# Nanobody mutations against a bacterial winged helix-turn-helix protein

The target was a bacterial winged helix-turn-helix domain-containing protein.

Target sequence, possibly a single domain: MDLTYMEYELLRYFIEHQGRVWSREQLLAKVWGYDYFGGARTVDVHVRRLRAKLGGERASWITTVRSVGYRFG

Starting nanobody, numbered sequentially along the chain: EVQLQASGGGLVQAGGSLRLSCAASGRTSSILYMAWFRQAPGKEREFVTAIVMVLGTTSYTDSVKGRFTISRDNAKNTVYLEMNSLKPEDTAVYYCATLPPSTSGSPRRPESYSYWGQGTQVTVSS

Here is the predicted structure of the unmutated complex.
Amino acid sequence: MDLTYMEYELLRYFIEHQGRVWSREQLLAKVWGYDYFGGARTVDVHVRRLRAKLGGERASWITTVRSVGYRFG
Amino acid sequence: EVQLQASGGGLVQAGGSLRLSCAASGRTSSILYMAWFRQAPGKEREFVTAIVMVLGTTSYTDSVKGRFTISRDNAKNTVYLEMNSLKPEDTAVYYCATLPPSTSGSPRRPESYSYWGQGTQVTVSS
């Protein structure tokens, strides 16, 4: 599986914090940094890319929590 | 519905080497961690090493660092344990185990693991 640097960092963060629900803003701050000026849609794009690269049943490892954000596990 | 088959054990002299394999079959898309545990007679099953299958990151118990190496072959859903500089205290039944994504559990605790292989005996003579 060939992940970009930020895809790798996001997936690693998810694996390290399984079961916790994160808002896009929280993930942006924790993974991209508190001084990152891109929008929270950056998180959505990376989750979409991760799901595509994980593929199949593994894509379901990342759960969308409607109106809140994302969870791993 | 994951089956694990561990193999590669045997009898070696101290200082020798062995390579163990653990092949997974069934619903392998559910596998996050694959790990090796070992159990010596009269002792509790103890953590040896683990690998995150999608990332390749590894962890080792202190007593095997520098001597044992875990690796993976994702195409075959198989992990390997290269054991070098073996000591009599490494004598045990070696088990592979798998841990899917979970809201709880530690990858170092045997009770966190859902599926276990039958084990392969490693005996290191002095």

All structures and binding effects described here were computed rather than measured.

## Step 1: S29D, V52I and L55V

With S29D, V52I and L55V, the nanobody ranked far worse than the starting design. Binder S29 had hydrogen-bonded to target E57, V52 had grazed target I15, and L55 had nestled against target helix residues Y8, L11, R12 and I15. The variant could not be placed reliably. Aspartate may have repelled E57, and valine may have been too short to reach the helix, but the effects could not be separated.

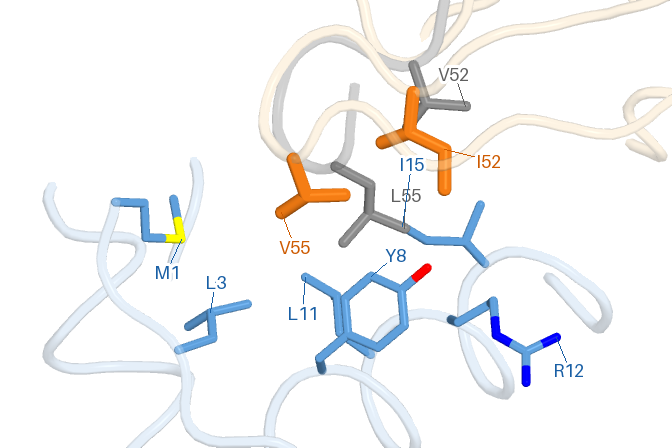
L55V and V52I near target Y8, L11, R12 and I15, with old side chains in gray, new ones in orange and target residues in blue. Throughout, dashed lines are the polar contacts of just the one model drawn; a bond that most other predictions lack is treated as absent in the text.

## Step 2: S29I, Y33P and L55A

Together, S29I, Y33P and L55A were predicted to diminish binding sharply. No dependable binding mode emerged. Isoleucine lacked the hydroxyl that S29 had offered target E57, and alanine removed most of the leucine that had covered the target helix. Binder Y33 had only brushed target I15 and Q18, but proline could have distorted CDR1.

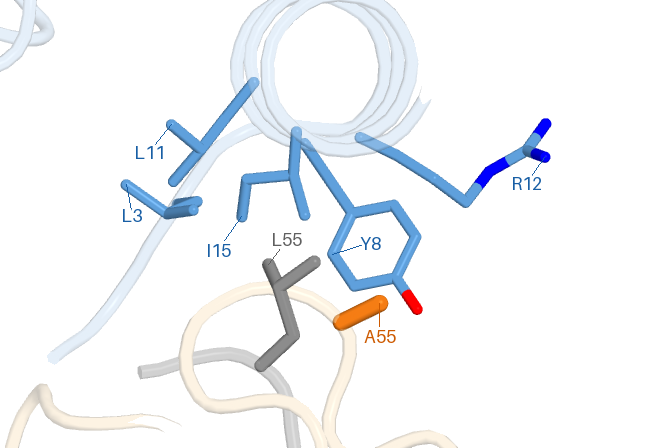
L55A, overlaid on the earlier pose, beside target Y8, L11, R12 and I15.

## Step 3: L55F

L55F alone gave far lower predicted affinity. The CDR2 leucine had fitted against target Y8, L11, R12 and I15, whereas the phenylalanine variant had no convincing placement. Since both side chains were hydrophobic, this patch probably selected for size and shape too, with a rigid ring fitting poorly.

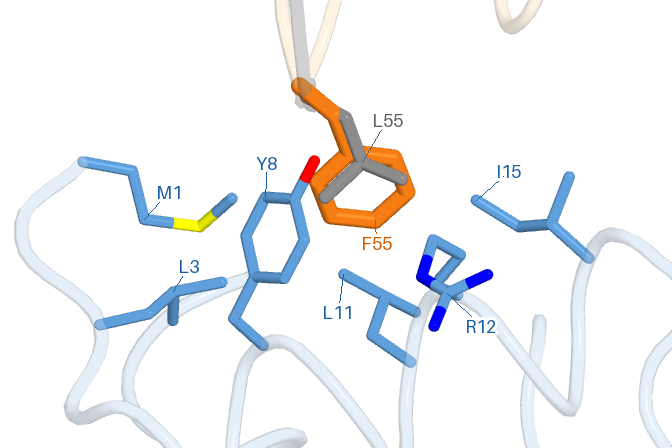
L55F on the earlier pose, among target L3, Y8, L11, R12 and I15.

## Step 4: T57H

The CDR2 mutation T57H ranked far worse. Threonine had made only slight contact with target Y8, and the histidine variant's position was uncertain. So small an original contact did not explain the size of the loss.

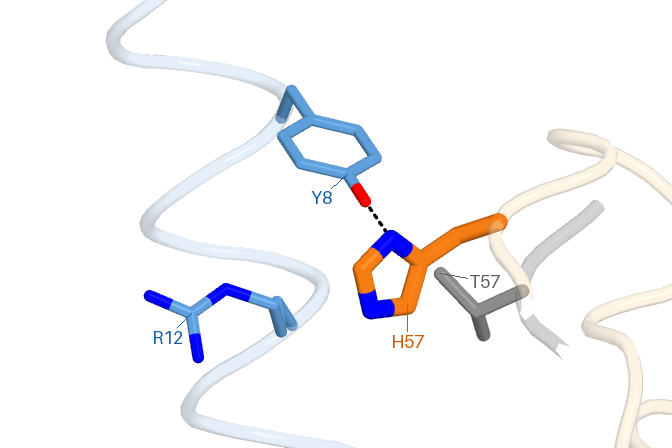
T57H with target Y8 and R12.

## Step 5: R27K, L55N and P101V

Predicted affinity was much lower after R27K, L55N and P101V. Binder R27 had formed a salt bridge with target E57, L55 had lain along the target helix, and P101 had rested on target W61 and F72. The new complex was too uncertain to read. Lysine kept the charge with less reach, asparagine brought a polar group to a largely nonpolar patch, and valine removed proline's backbone constraint. Any of these could have contributed.

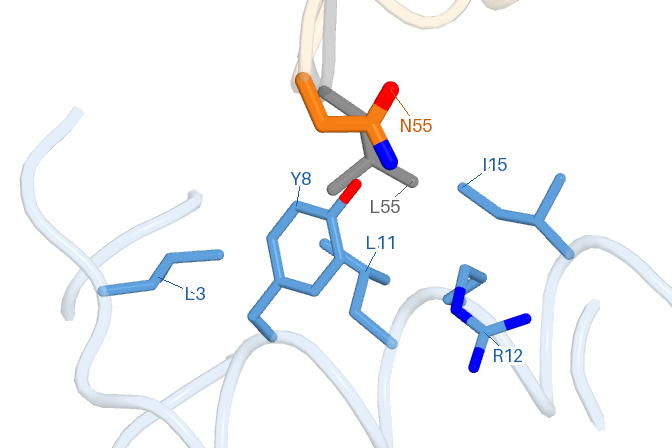
L55N superimposed on the earlier pose, near target Y8, L11, R12 and I15.

## Step 6: P101K

On its own, P101K was predicted to diminish binding greatly. The CDR3 proline had sat against target W61 and F72, and no reliable arrangement was found with lysine. A compact nonpolar ring likely suited this aromatic surface better than a long charged chain, and it may also have held the loop in shape.

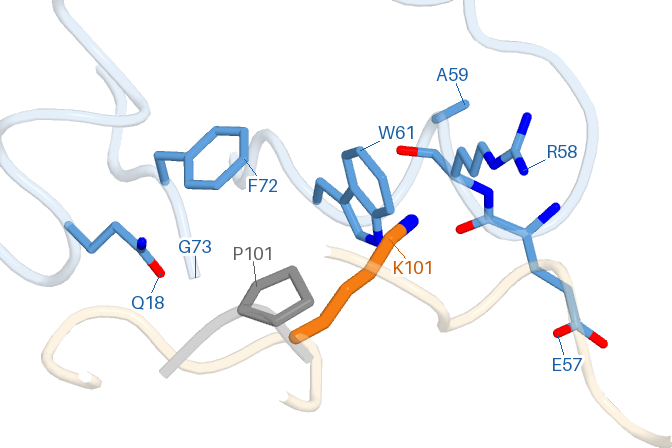
P101K placed on the earlier pose, with target residues including Q18, W61 and F72.

## Step 7: M53W

M53W ranked far better and replaced the starting sequence as the working design. The CDR2 methionine had made no consistent target contact, while tryptophan lightly touched target R58. Neighboring binder V54 also gained packing against target L54. Given how little the indole itself contacted, it may have helped by settling the loop against the target.

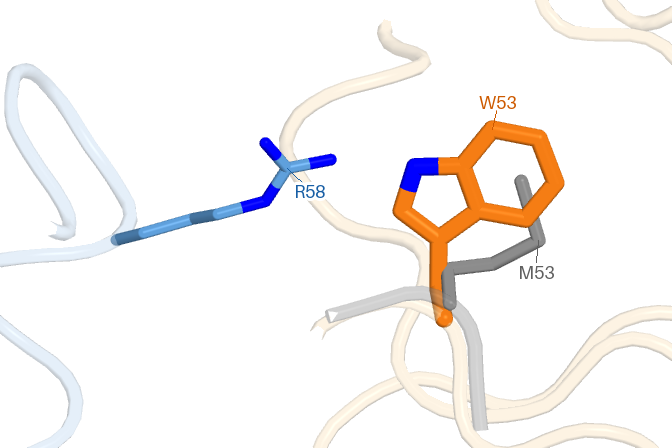
M53W beside target R58.

## Step 8: T57H

Added to the M53W working design, T57H ranked far worse. Histidine skimmed target Y8 just as threonine had, but the nanobody shifted on the target. The larger ring may have been awkward to accommodate in this setting, though the local contact gave no clear explanation.

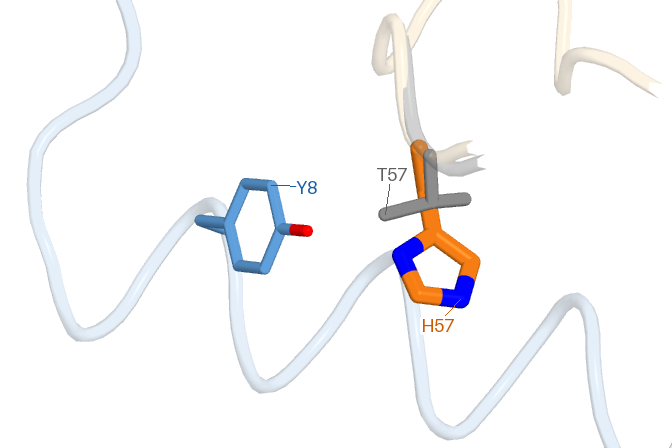
T57H next to target Y8.

## Step 9: S29N, Y33S and V52I

The combination of S29N, Y33S and V52I had far lower predicted affinity. In the working design, S29 hydrogen-bonded to target E57 and made a backbone hydrogen bond with target R58. Binder Y33 brushed target I15 and Q18, and V52 leaned on that same isoleucine. The variant lacked a trustworthy placement. Asparagine could have upset the hydrogen-bond geometry, or losing the tyrosine ring could have loosened CDR1.

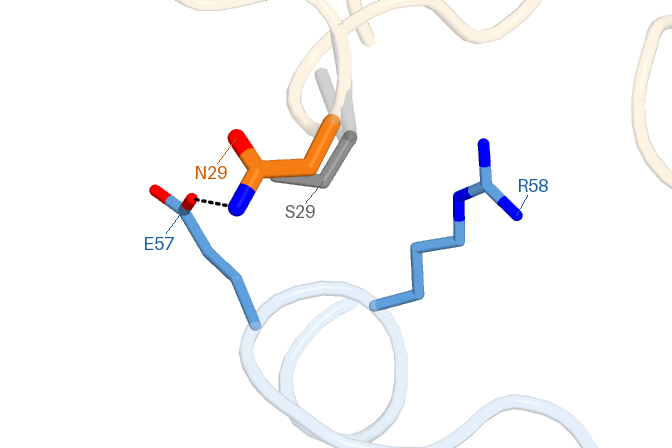
S29N with target E57 and R58.

## Step 10: V52I

V52I by itself left predicted affinity about the same and was not kept. Isoleucine lay against target I15 as valine had, so there appeared to be room for the extra carbon. Binder Y33 gained packing on I15 and T57 gained a hydrogen bond to target Y8, while T103 lost its packing against target G19. These changes may have offset one another.

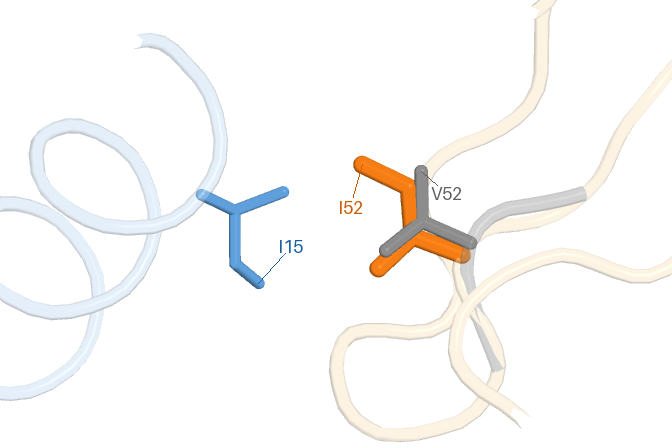
V52I beside target I15.

## Step 11: I31V, L32I and L55S

The variant carrying I31V, L32I and L55S ranked far worse. Binder I31 had grazed target R58 and W61, L32 had pressed against target I15 and W61, and L55 had covered the helix around target L11. New contacts could not be assigned. Small, polar serine plausibly gave up the helix packing, although the subtler shape changes in CDR1 may also have mattered.

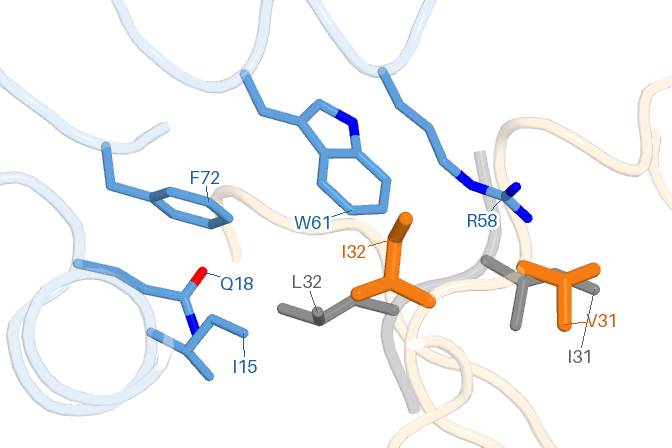
L32I and I31V overlaid on the earlier pose, near target I15, R58 and W61.

## Step 12: S29D, I31F and T57V

S29D, I31F and T57V were jointly predicted to diminish binding severely. The variant found no dependable position. Aspartate put a negative charge where serine had bonded with target E57 and R58, possibly repelling the glutamate. Phenylalanine added bulk near target R58 and W61, and valine removed a hydroxyl near target Y8. No single cause could be picked out.

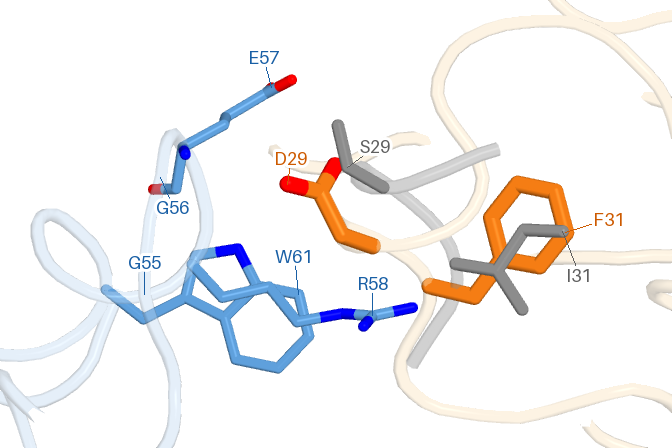
S29D and I31F on the earlier pose, with target E57, R58 and W61.

## Step 13: I31L

Predicted affinity was far lower with I31L alone. Isoleucine had made only glancing contact with target R58 and W61, yet the leucine variant could not be placed with confidence. The contacts did not account for this; isoleucine's branching close to the backbone may have supported the shape of CDR1.

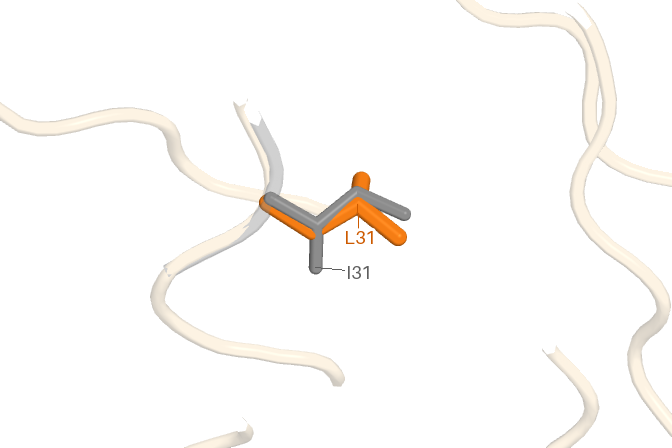
I31L, with no target residue near enough to be drawn.

## Step 14: R27N, L32Y and S102T

Introducing R27N, L32Y and S102T made the design rank far worse. Its binding mode was unresolved. Neutral asparagine could not preserve the salt bridge to target E57, and tyrosine may have crowded the space that leucine had filled at target I15 and W61. Binder S102 had made a backbone hydrogen bond with target Q18, which threonine could in principle have retained.

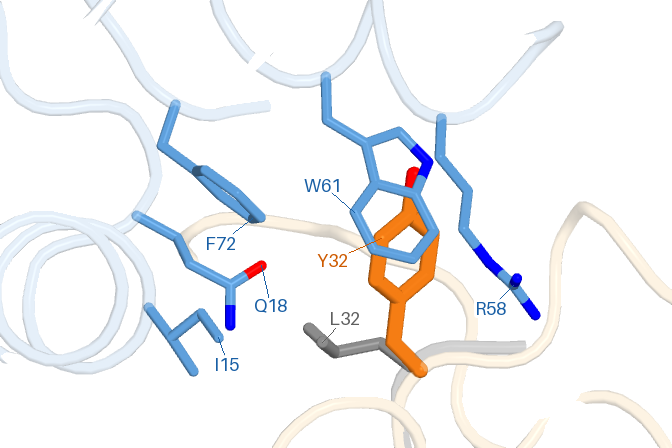
L32Y superimposed on the earlier pose, among target I15, Q18, W61 and F72.

## Step 15: V52I, T57H and L99Q

V52I, T57H and L99Q together were predicted to boost binding, and all three joined M53W in the working design. Binder I52 kept the contact with target I15. H57 packed against target R12, where threonine had only skimmed target Y8. In CDR3, Q99 hydrogen-bonded to target Q18, whereas leucine had made no lasting contact. Binder Y33 also gained packing on target I15, while V54 and T103 lost theirs on target L54 and G19, respectively.

Separately, V52I had been neutral and T57H strongly unfavorable. The glutamine amide may have anchored an arrangement that accommodated histidine, but L99Q was not tried alone, so the gain belonged to the combination.

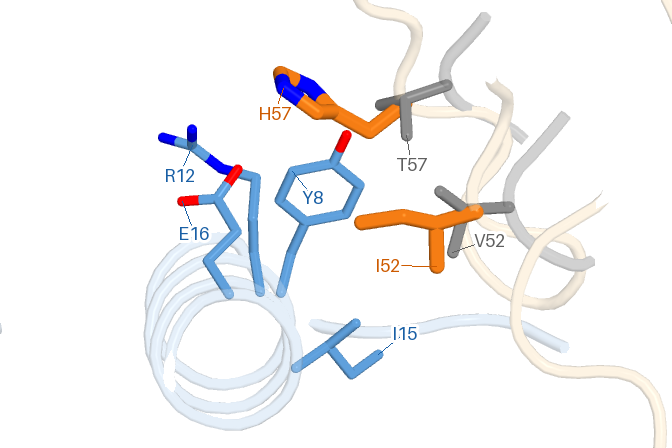
T57H and V52I with target Y8, R12, I15 and E16.

## Step 16: L55G, T103S and S104N

Against the updated working design, L55G, T103S and S104N ranked far worse. Binder L55 had rested on target Y8, L11 and R12, T103 had lightly met target Q18, G19 and G73, and S104 had had no stable partner. No reliable complex was obtained. Removing the leucine side chain was the likeliest cause, though the CDR3 mutations could not be excluded.

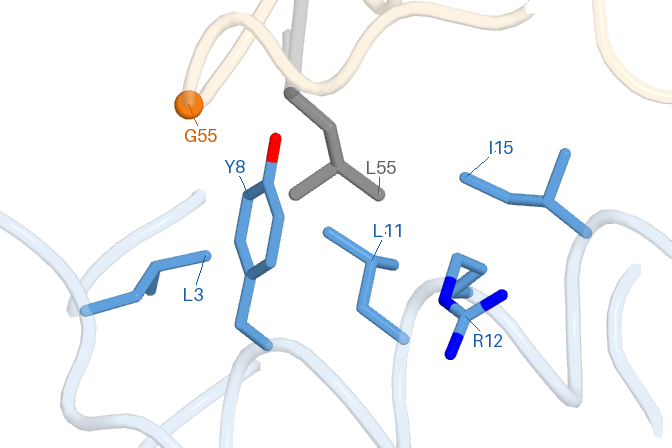
L55G near target Y8, L11, R12 and I15.

## Step 17: L32D, Y33F and G105I

With L32D, Y33F and G105I, predicted affinity was much lower. Binder L32 had sat among target I15, Q18, W61 and F72, Y33 had leaned on I15, and G105 had just reached Q18. The variant's placement was uncertain. Burying aspartate in this mostly hydrophobic site would probably have been costly, and the lost tyrosine hydroxyl or added CDR3 bulk may have contributed.

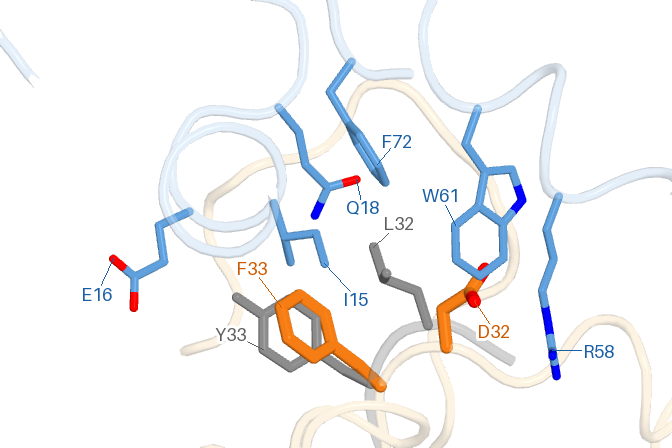
L32D and Y33F laid over the earlier pose, with target I15, Q18, W61 and F72.

## Final design: V52I, M53W, T57H and L99Q

The best design came from step 15. It ranked far better than the start, and its interface was predicted with confidence.

Final sequence: EVQLQASGGGLVQAGGSLRLSCAASGRTSSILYMAWFRQAPGKEREFVTAIIWVLGHTSYTDSVKGRFTISRDNAKNTVYLEMNSLKPEDTAVYYCATQPPSTSGSPRRPESYSYWGQGTQVTVSS

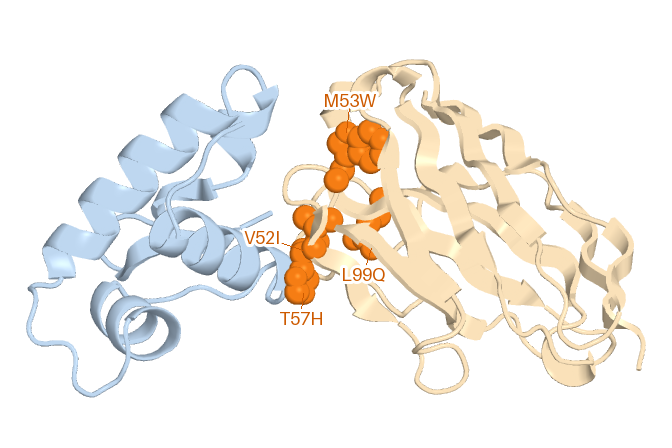
The final complex, with the target in pale blue, the binder in pale orange and side chains that differ from the start as orange spheres.

## What the predictions favored

The predictions favored closely fitting nonpolar side chains on the target's helices and aromatic patch. Binder L55 covered target Y8, L11 and R12; L32 and P101 met target W61 and F72; and V54 lay against target M1, R58 and W61. Binder L32, Y33 and either valine or isoleucine at position 52 gathered around target I15. Tryptophan at binder position 53 gave the only gain traced to a single mutation, perhaps by supporting CDR2.

Polar contacts completed the favored interface: positively charged R27 and small, hydrogen-bonding S29 faced target E57, while Q99 and a backbone bond at S102 engaged target Q18. Histidine at binder position 57 was favored only alongside I52 and Q99.

The clearest mutations to avoid were L55F, P101K, I31L and T57H on its own. Shrinking L55, replacing L32, or changing R27, S29 or Y33 also accompanied large losses in predicted affinity, although always together with other mutations.